# A nanobody against a Paenibacillus MoaD/ThiS family protein

The binder covers a stretch of the target's strands, the loops beside them and its C-terminal tail, a surface that mixes hydrophobic, polar and charged side chains. The target is a MoaD/ThiS family protein from Paenibacillus, and the binder is a 116-residue nanobody, numbered sequentially rather than by an antibody scheme.

Target: MITVILPQFLTSLARNQQEIQVEVTDLAELENYLASSFPALKEKLWESNGTTKRNVLFVLNDNLIKFEDYKVIQFKQDDELNIILQFAGG

Starting binder: QVQLVESGGGLVRTGGSLRLSCAASGSITRRHLFKWYRQAPGLQREWIATIGRGSHVYYASSVEGRFTGSRENEETVYLYLNNLEPEDTAVYYCEVFNLRTQESYWGQGTQVTVSS

In silico complex, binder last:
């Protein structure tokens, strides 16, 4: 069970929740969970081919995760995962 | 409350290098990320780097390979600008982002001008 913390402007795609509790062990399982439970949110975060969008960053327990490590990270019980979107400034 | 000061900008010739710094004061914790942006005249502000805890840095594709970010400590980050081109001319801004509250604080910017 991990806590996923969403950007505030995406909470409407997750039933107005900024934090969701999910039973997943890696990013691939998280993608599958979101595809089932919050498909619009999943489409903001992943490409159709299963890679993450370039502007999506993951922060695990306050540590920014390298793109190279996305396939190998393993979640532990009570981990906190922040999802951050980077945009061209406006 | 957090205050940010960018410094290190200036005039440099094409191919030159600069080091920008961003110093934060106030309550900075491990839950704060530093981000670098730039804004050229007449254009929208562009995200260029995100610096978290430790040495890991994310870059925009437009600057990857030429710019290097680093974090000296909890309150200070650098951005090394290498192989500068006239298109890199902009005001460079630092943002501190709180992961818990999602609040942002911005500096006033530092001007970088690259001459041919």
């Amino acid at each position: 069970m991990i806590t996923v913390i969403l950007p505030q402007f995406l909470t409407s795609l997750a039933r107005n929740q900024q934090e969701i509790q999910v039973e997943v062990t890696d990013l691939a399982e998280l993608e599958n969970y979101l595809a089932s439970s919050f498909p619009a949110l999943k489409e903001k975060l992943w490409e159709s081919n299963g890679t993450t969008k370039r502007n999506v960053l993951f922060v695990l327990n306050d540590n920014l995760i390298k793109f190279e490590d996305y396939k190998v990270i393993q979640f532990k019980q009570d981990d906190e995962l922040n999802i951050i979107l980077q945009f061209a400034g406006g | 409350q957090v205050q940010l000061v960018e410094s290190g900008g200036g005039l440099v010739r094409t191919g030159g290098s600069l080091r920008l710094s961003c110093a934060a004061s106030g309550s900075i914790t491990r839950r704060h990320l530093f981000k670098w942006y730039r804004q050229a005249p007449g254009l929208q502000r562009e995200w260029i780097a995100t610096i978290g805890r430790g040495s890991h840095v994310y870059y925009a594709s437009s600057v990857e390979g030429r710019f290097t970010g680093s974090r000296e400590n909890e309150e200070t980050v650098y951005l090394y600008l290498n192989n500068l081109e006239p298109e890199d001319t902009a005001v460079y801004y630092c943002e501190v982002f709180n992961l818990r509250t999602q609040e942002s604080y911005w500096g006033q910017g530092t001007q970088v001008t690259v001459s041919s």

All structures and binding effects here are computed, not measured. Each mutant is built on the working design, the best so far, and compared with it. Substitutions are always in the binder, and the residues they touch belong to the target.

## The strand face and its edges

The first mutant has R to L at position 31 and L to V at position 99. R31, in CDR1, forms salt bridges with D62 and E80, while L99, in CDR3, packs against V59, N82 and I84. It is predicted to bind worse. No reliable pose emerges, but losing the charge beside an acidic patch is a plausible cost.

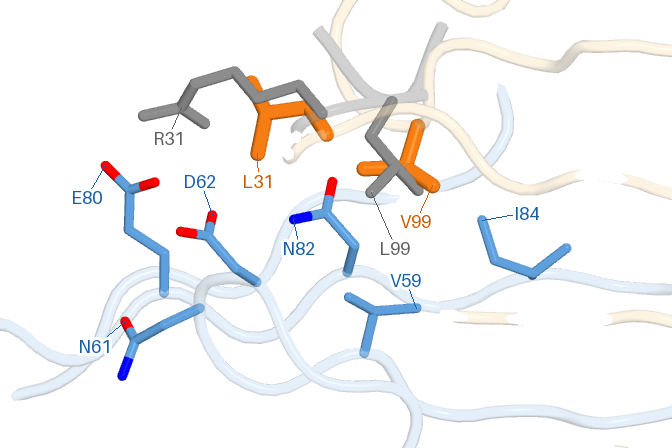
R to L at 31 and L to V at 99 near target V59, D62, E80 and I84, with old side chains gray, new ones orange and target residues blue. Each close-up shows one of several predicted models, with close polar atoms joined by dashes; the text goes by what most predictions agree on, which may be fewer bonds.

Next come G to A at position 52, where CDR2 grazes L64, and L to I at position 99, over V59 and I84. This mutant ranks far lower. Its placement is uncertain, so contacts cannot show whether the added methyl or the shifted branch matters.

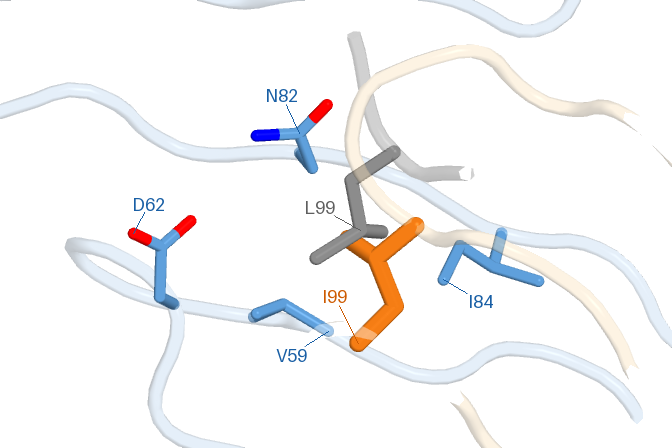
L to I at 99, with target V59, N82 and I84.

Another mutant pairs Y to V at position 58 with Q to L at position 102. Y58 lies against L57, L64 and F67 and hydrogen-bonds to Y70 and the I65 backbone; Q102 bonds to the backbone of L6 and Q8. The mutant is predicted to bind far better and becomes the working design. V58 keeps the hydrophobic contacts without the hydrogen bonds, L102 rests on Q8 and Q18, and binder H56 gains a bond to the L64 backbone. A compact residue may suit the patch under position 58, though the substitutions are not separated.

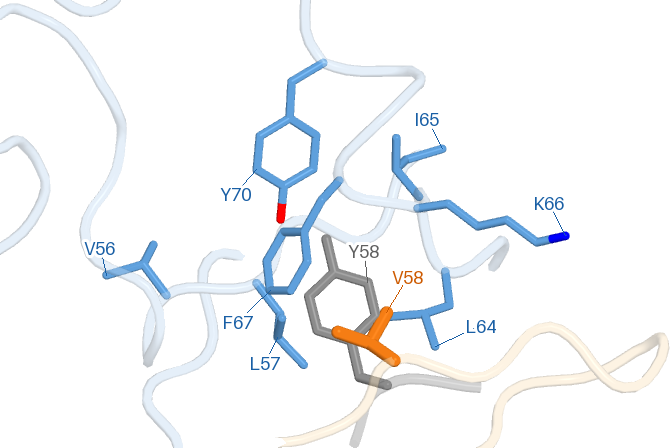
Y to V at 58, with target L57, L64, F67 and Y70.

V to Y at position 58 then accompanies L to Q at position 99, replacing the residues over L57, L64 and F67 and over V59 and I84. A much weaker binder is expected. The pose is unresolved; a bulky ring and a polar amide may each fit these greasy spots poorly.

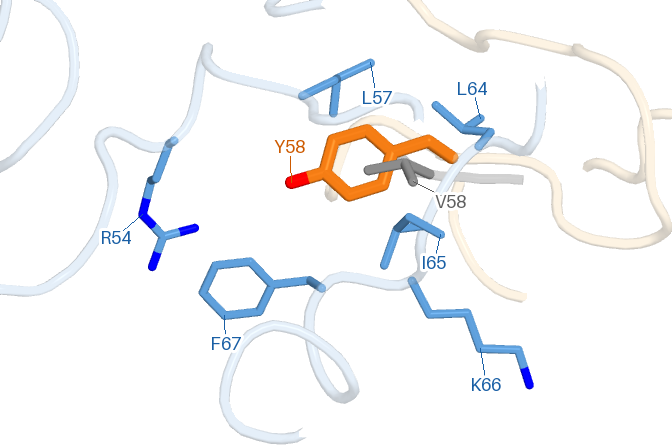
V to Y at 58, with target L57, L64 and F67.

In CDR3, F to W at position 97 joins L to P at position 99. Both old residues touch I84, and L99 also meets V59, D62 and N82. The mutant ranks far lower. W97 reaches N82 and I84, but P99 keeps only a backbone hydrogen bond to N82, and binder R30 and K35 lose their bonds to D62 and Q86. Leaving V59 uncovered may contribute.

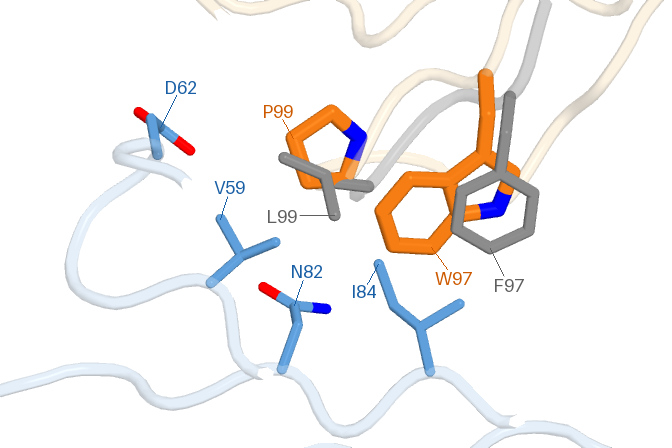
F to W at 97 and L to P at 99, with target V59, N82 and I84.

The next substitutions are R to K at position 30, I to P at position 51 and L to F at position 99. R30 pairs with D62, I51 brushes L64, and L99 sits on the strands. Predicted binding is far worse. K30 keeps the salt bridge and F99 still packs, but the backbone bond to N82 disappears, as does binder R53's bond to N63. Proline may distort CDR2.

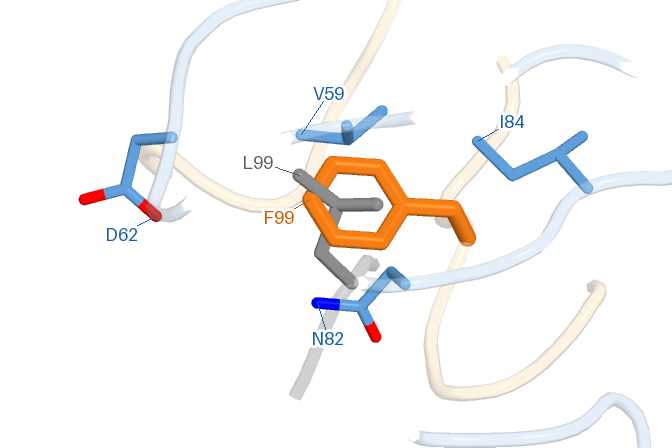
L to F at 99, with target V59, N82 and I84.

## The loop from D62 to K66 and its neighbors

This mutant combines G to K at position 54, H to V at position 56 and L to Q at position 102. G54 has no lasting contact, H56 touches K66 and bonds to the L64 backbone, and L102 lies on Q8 and Q18. It is expected to be a stronger binder and is carried forward. K54 only skims N63, V56 packs on L64 and K66, and Q102 regains its backbone partners while touching P7. Either the packing or the restored bonds could help, and this reversal suggests leucine 102 was not the source of the earlier gain.

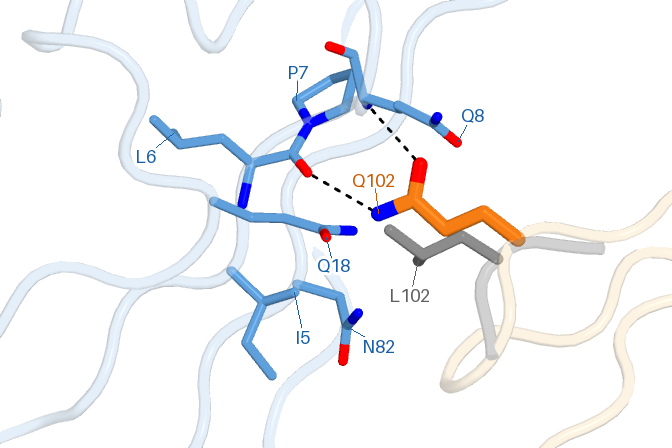
L to Q at 102, with target L6, P7, Q8 and Q18.

R to K at position 30 now comes with G to N at position 52 and Y to W at position 59. R30 pairs with D62, while G52 and Y59 lightly touch L64 and F67, respectively. The mutant ranks lower. N52 packs on L64, but K30 hardly reaches D62, and binder R53 and L99 lose their hydrogen bonds. A side chain at 52 may nudge the loop aside.

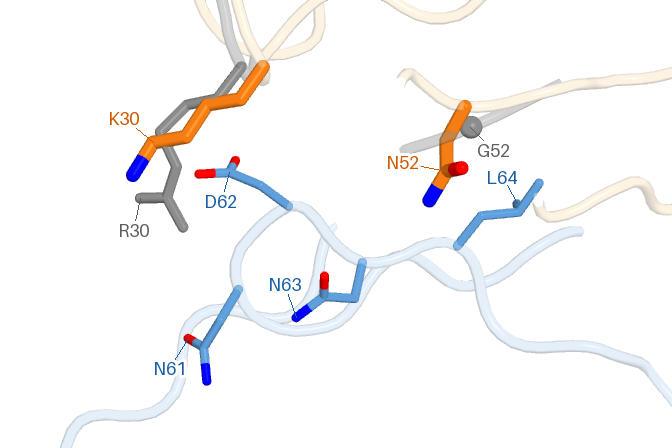
R to K at 30 and G to N at 52, with target D62, N63 and L64.

L to R at position 33 and V to I at position 58 replace a residue grazing V59 and I84 and one packed against L57, L64 and F67. The mutant is predicted to bind far worse. Without a dependable pose, a charge near hydrophobic residues and crowding at 58 both remain possible causes.

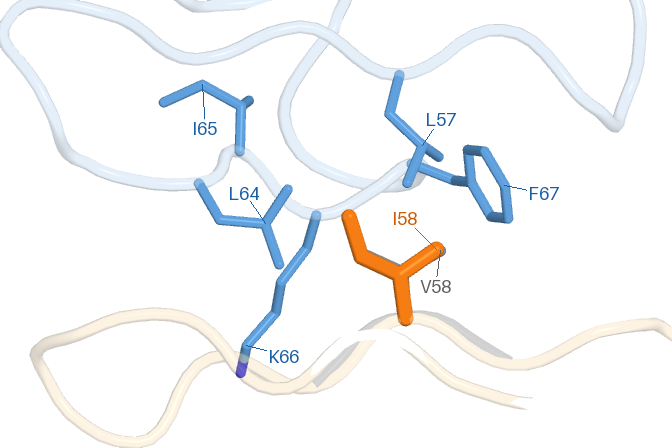
V to I at 58, laid onto the earlier design's pose, with target L57, L64 and F67.

R to N at position 31 replaces the partner of D62 and E80, while V to Y at position 58 replaces the valine on the L57 patch. This ranks far lower. Y58 spreads across I65 and K66 and makes hydrogen bonds, but N31 scarcely meets D62. The added contacts apparently cannot offset the lost salt bridges, and the ring may itself be a liability.

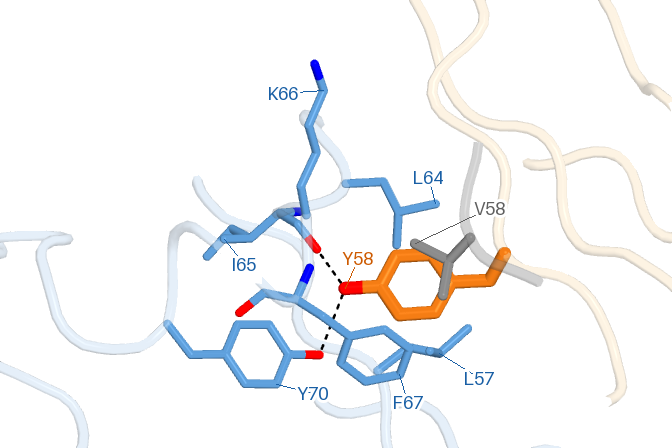
V to Y at 58, with target L57, L64, I65, F67 and Y70.

## The acidic patch and the surface beside Q86

Here the substitutions are R to H at position 30, R to N at position 31 and T to R at position 50. Both arginines pair with D62, and T50 touches L57 and L64 and bonds to Q86. A far weaker binder is expected. No clear pose results; plausibly, charge has left an acidic site and arrived at a hydrophobic one.

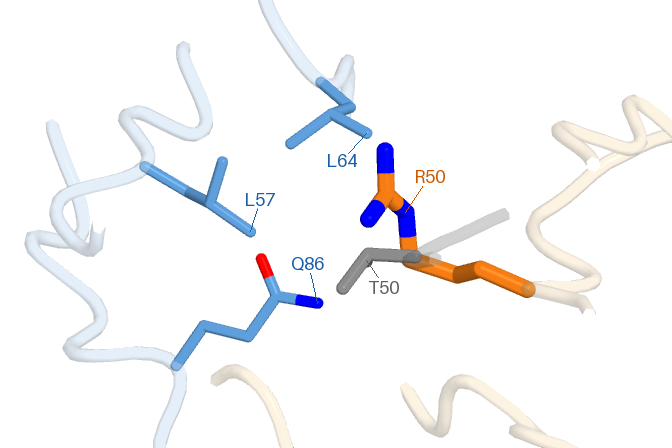
T to R at 50, with target L57, L64 and Q86.

R to S at position 30 and K to G at position 54 replace a salt bridge partner of D62 and a residue skimming N63. The mutant ranks about the same, and the working design stays. Neither new residue holds a contact, suggesting that both old side chains are dispensable while R31 remains.

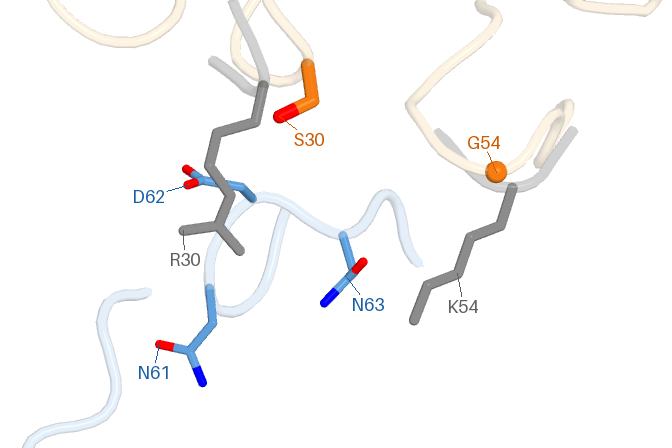
R to S at 30 and K to G at 54, with target D62 and N63.

The following mutant has R to K at position 31, facing D62 and E80, and T to M at position 50, which touches L57, L64 and Q86. It is predicted to bind better and becomes the working design. K31 preserves both salt bridges. M50 gives up the bond to Q86 but reaches I84, while binder Y37 picks up Q86, G89 and G90. Methionine probably fills the hydrophobic surface more fully, although it is not tested alone.

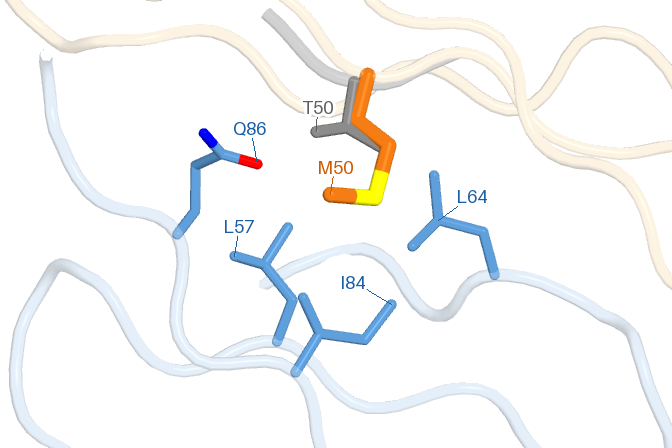
T to M at 50, with target L57, L64, I84 and Q86.

## Around L64 and across the strands

G to Q at position 52 and V to Y at position 56 alter two residues beside L64, the valine also touching K66. The mutant ranks far lower. Q52 bonds to the backbone of D62 and L64, and Y56 shifts onto N63, but the salt bridges from binder R30 to D62 and K31 to E80 vanish. The extra bulk may displace the binder.

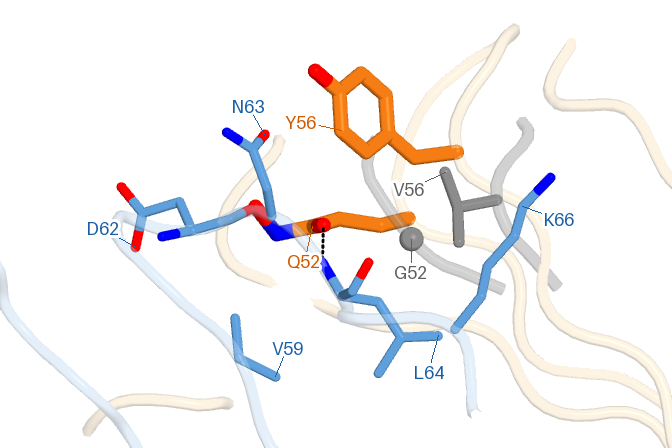
G to Q at 52 and V to Y at 56, with target D62, N63, L64 and K66.

K to D at position 35, a partner of Q86, is combined with L to M at position 99, which lies on V59 and N82. A weaker binder is expected. D35 still bonds to Q86 and M99 extends to D62 and I84, but binder Y37 and R45 lose contacts with the tail's glycines. An acid at 35 may sit poorly near the target's terminal carboxylate.

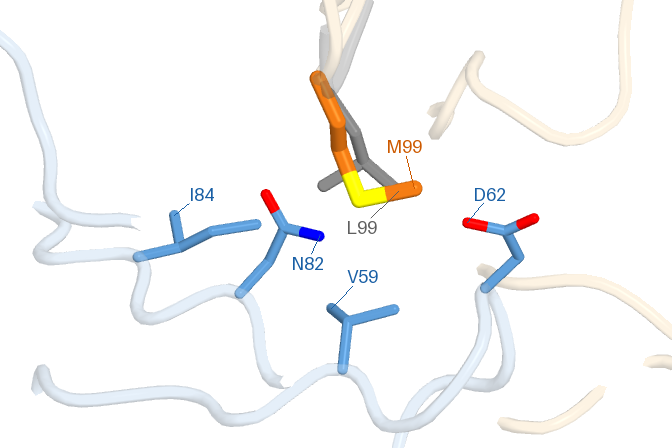
L to M at 99, with target V59, D62, N82 and I84.

G to E at position 52 and V to P at position 57 change residues that only graze L64 and K66, respectively. Predicted binding is far worse. The pose is undetermined; glutamate near D62 or proline disrupting the strand could be responsible.

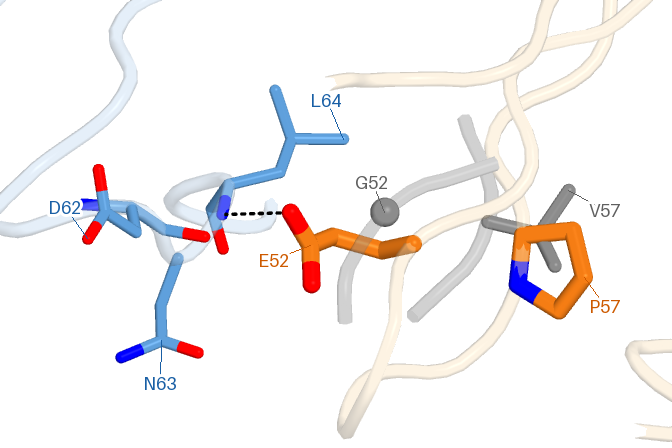
G to E at 52 and V to P at 57, with target D62, N63 and L64.

Another mutant carries T to S at position 29, K to R at position 31 and V to Y at position 56. T29 has no stable contact, K31 pairs with D62 and E80, and V56 covers L64 and K66. It ranks far lower. S29 stays clear, R31 keeps the salt bridges but loses its packing on D62, and Y56 loses K66. These small changes hardly explain the drop, though tyrosine 56 again appears in a poor mutant.

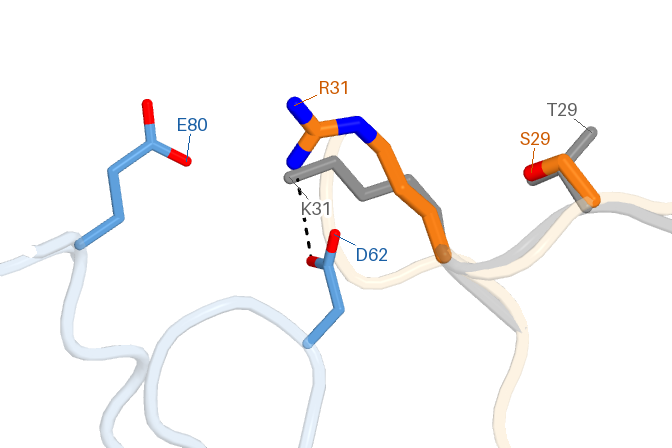
T to S at 29 and K to R at 31, with target D62 and E80.

## What the target wants

The best design carries K31, M50, K54, V56 and V58. It has a confidently modelled interface and is predicted to bind far better than the start.

Final binder: QVQLVESGGGLVRTGGSLRLSCAASGSITRKHLFKWYRQAPGLQREWIAMIGRKSVVVYASSVEGRFTGSRENEETVYLYLNNLEPEDTAVYYCEVFNLRTQESYWGQGTQVTVSS

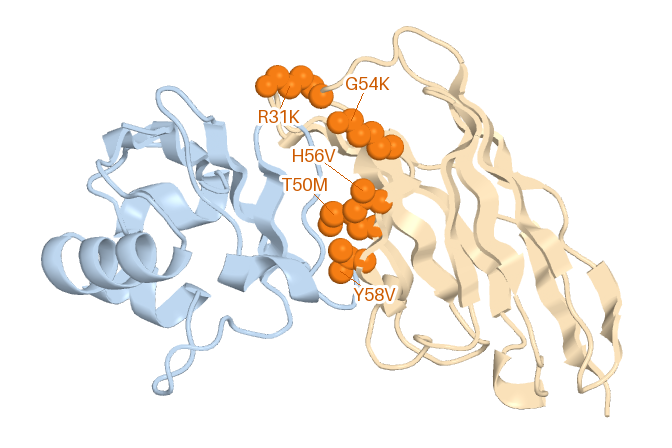
The final complex, with the target pale blue, the binder pale orange and side chains that differ from the start as orange spheres.

The predictions favor a positive residue at binder position 31, facing target D62 and E80; the charges at 30 and 54 seem less important. Over target L57, L64, F67 and I84, they favor methionine at 50 and compact valines at 56 and 58. Leucine at 99 covers target V59 and N82, and every mutant replacing it ranks lower. Binder Q102 bonds to the backbone of target L6 and Q8, while binder K35, Y37, R45 and W47 hold target Q86 and the tail.

The predictions disfavor any tested replacement of glycine 52, tyrosine at 56 or 58, prolines in these binding regions, and new charges against the hydrophobic patches. Because substitutions always come in groups, each preference is an inference, and extra contacts alone do not reliably improve predicted binding.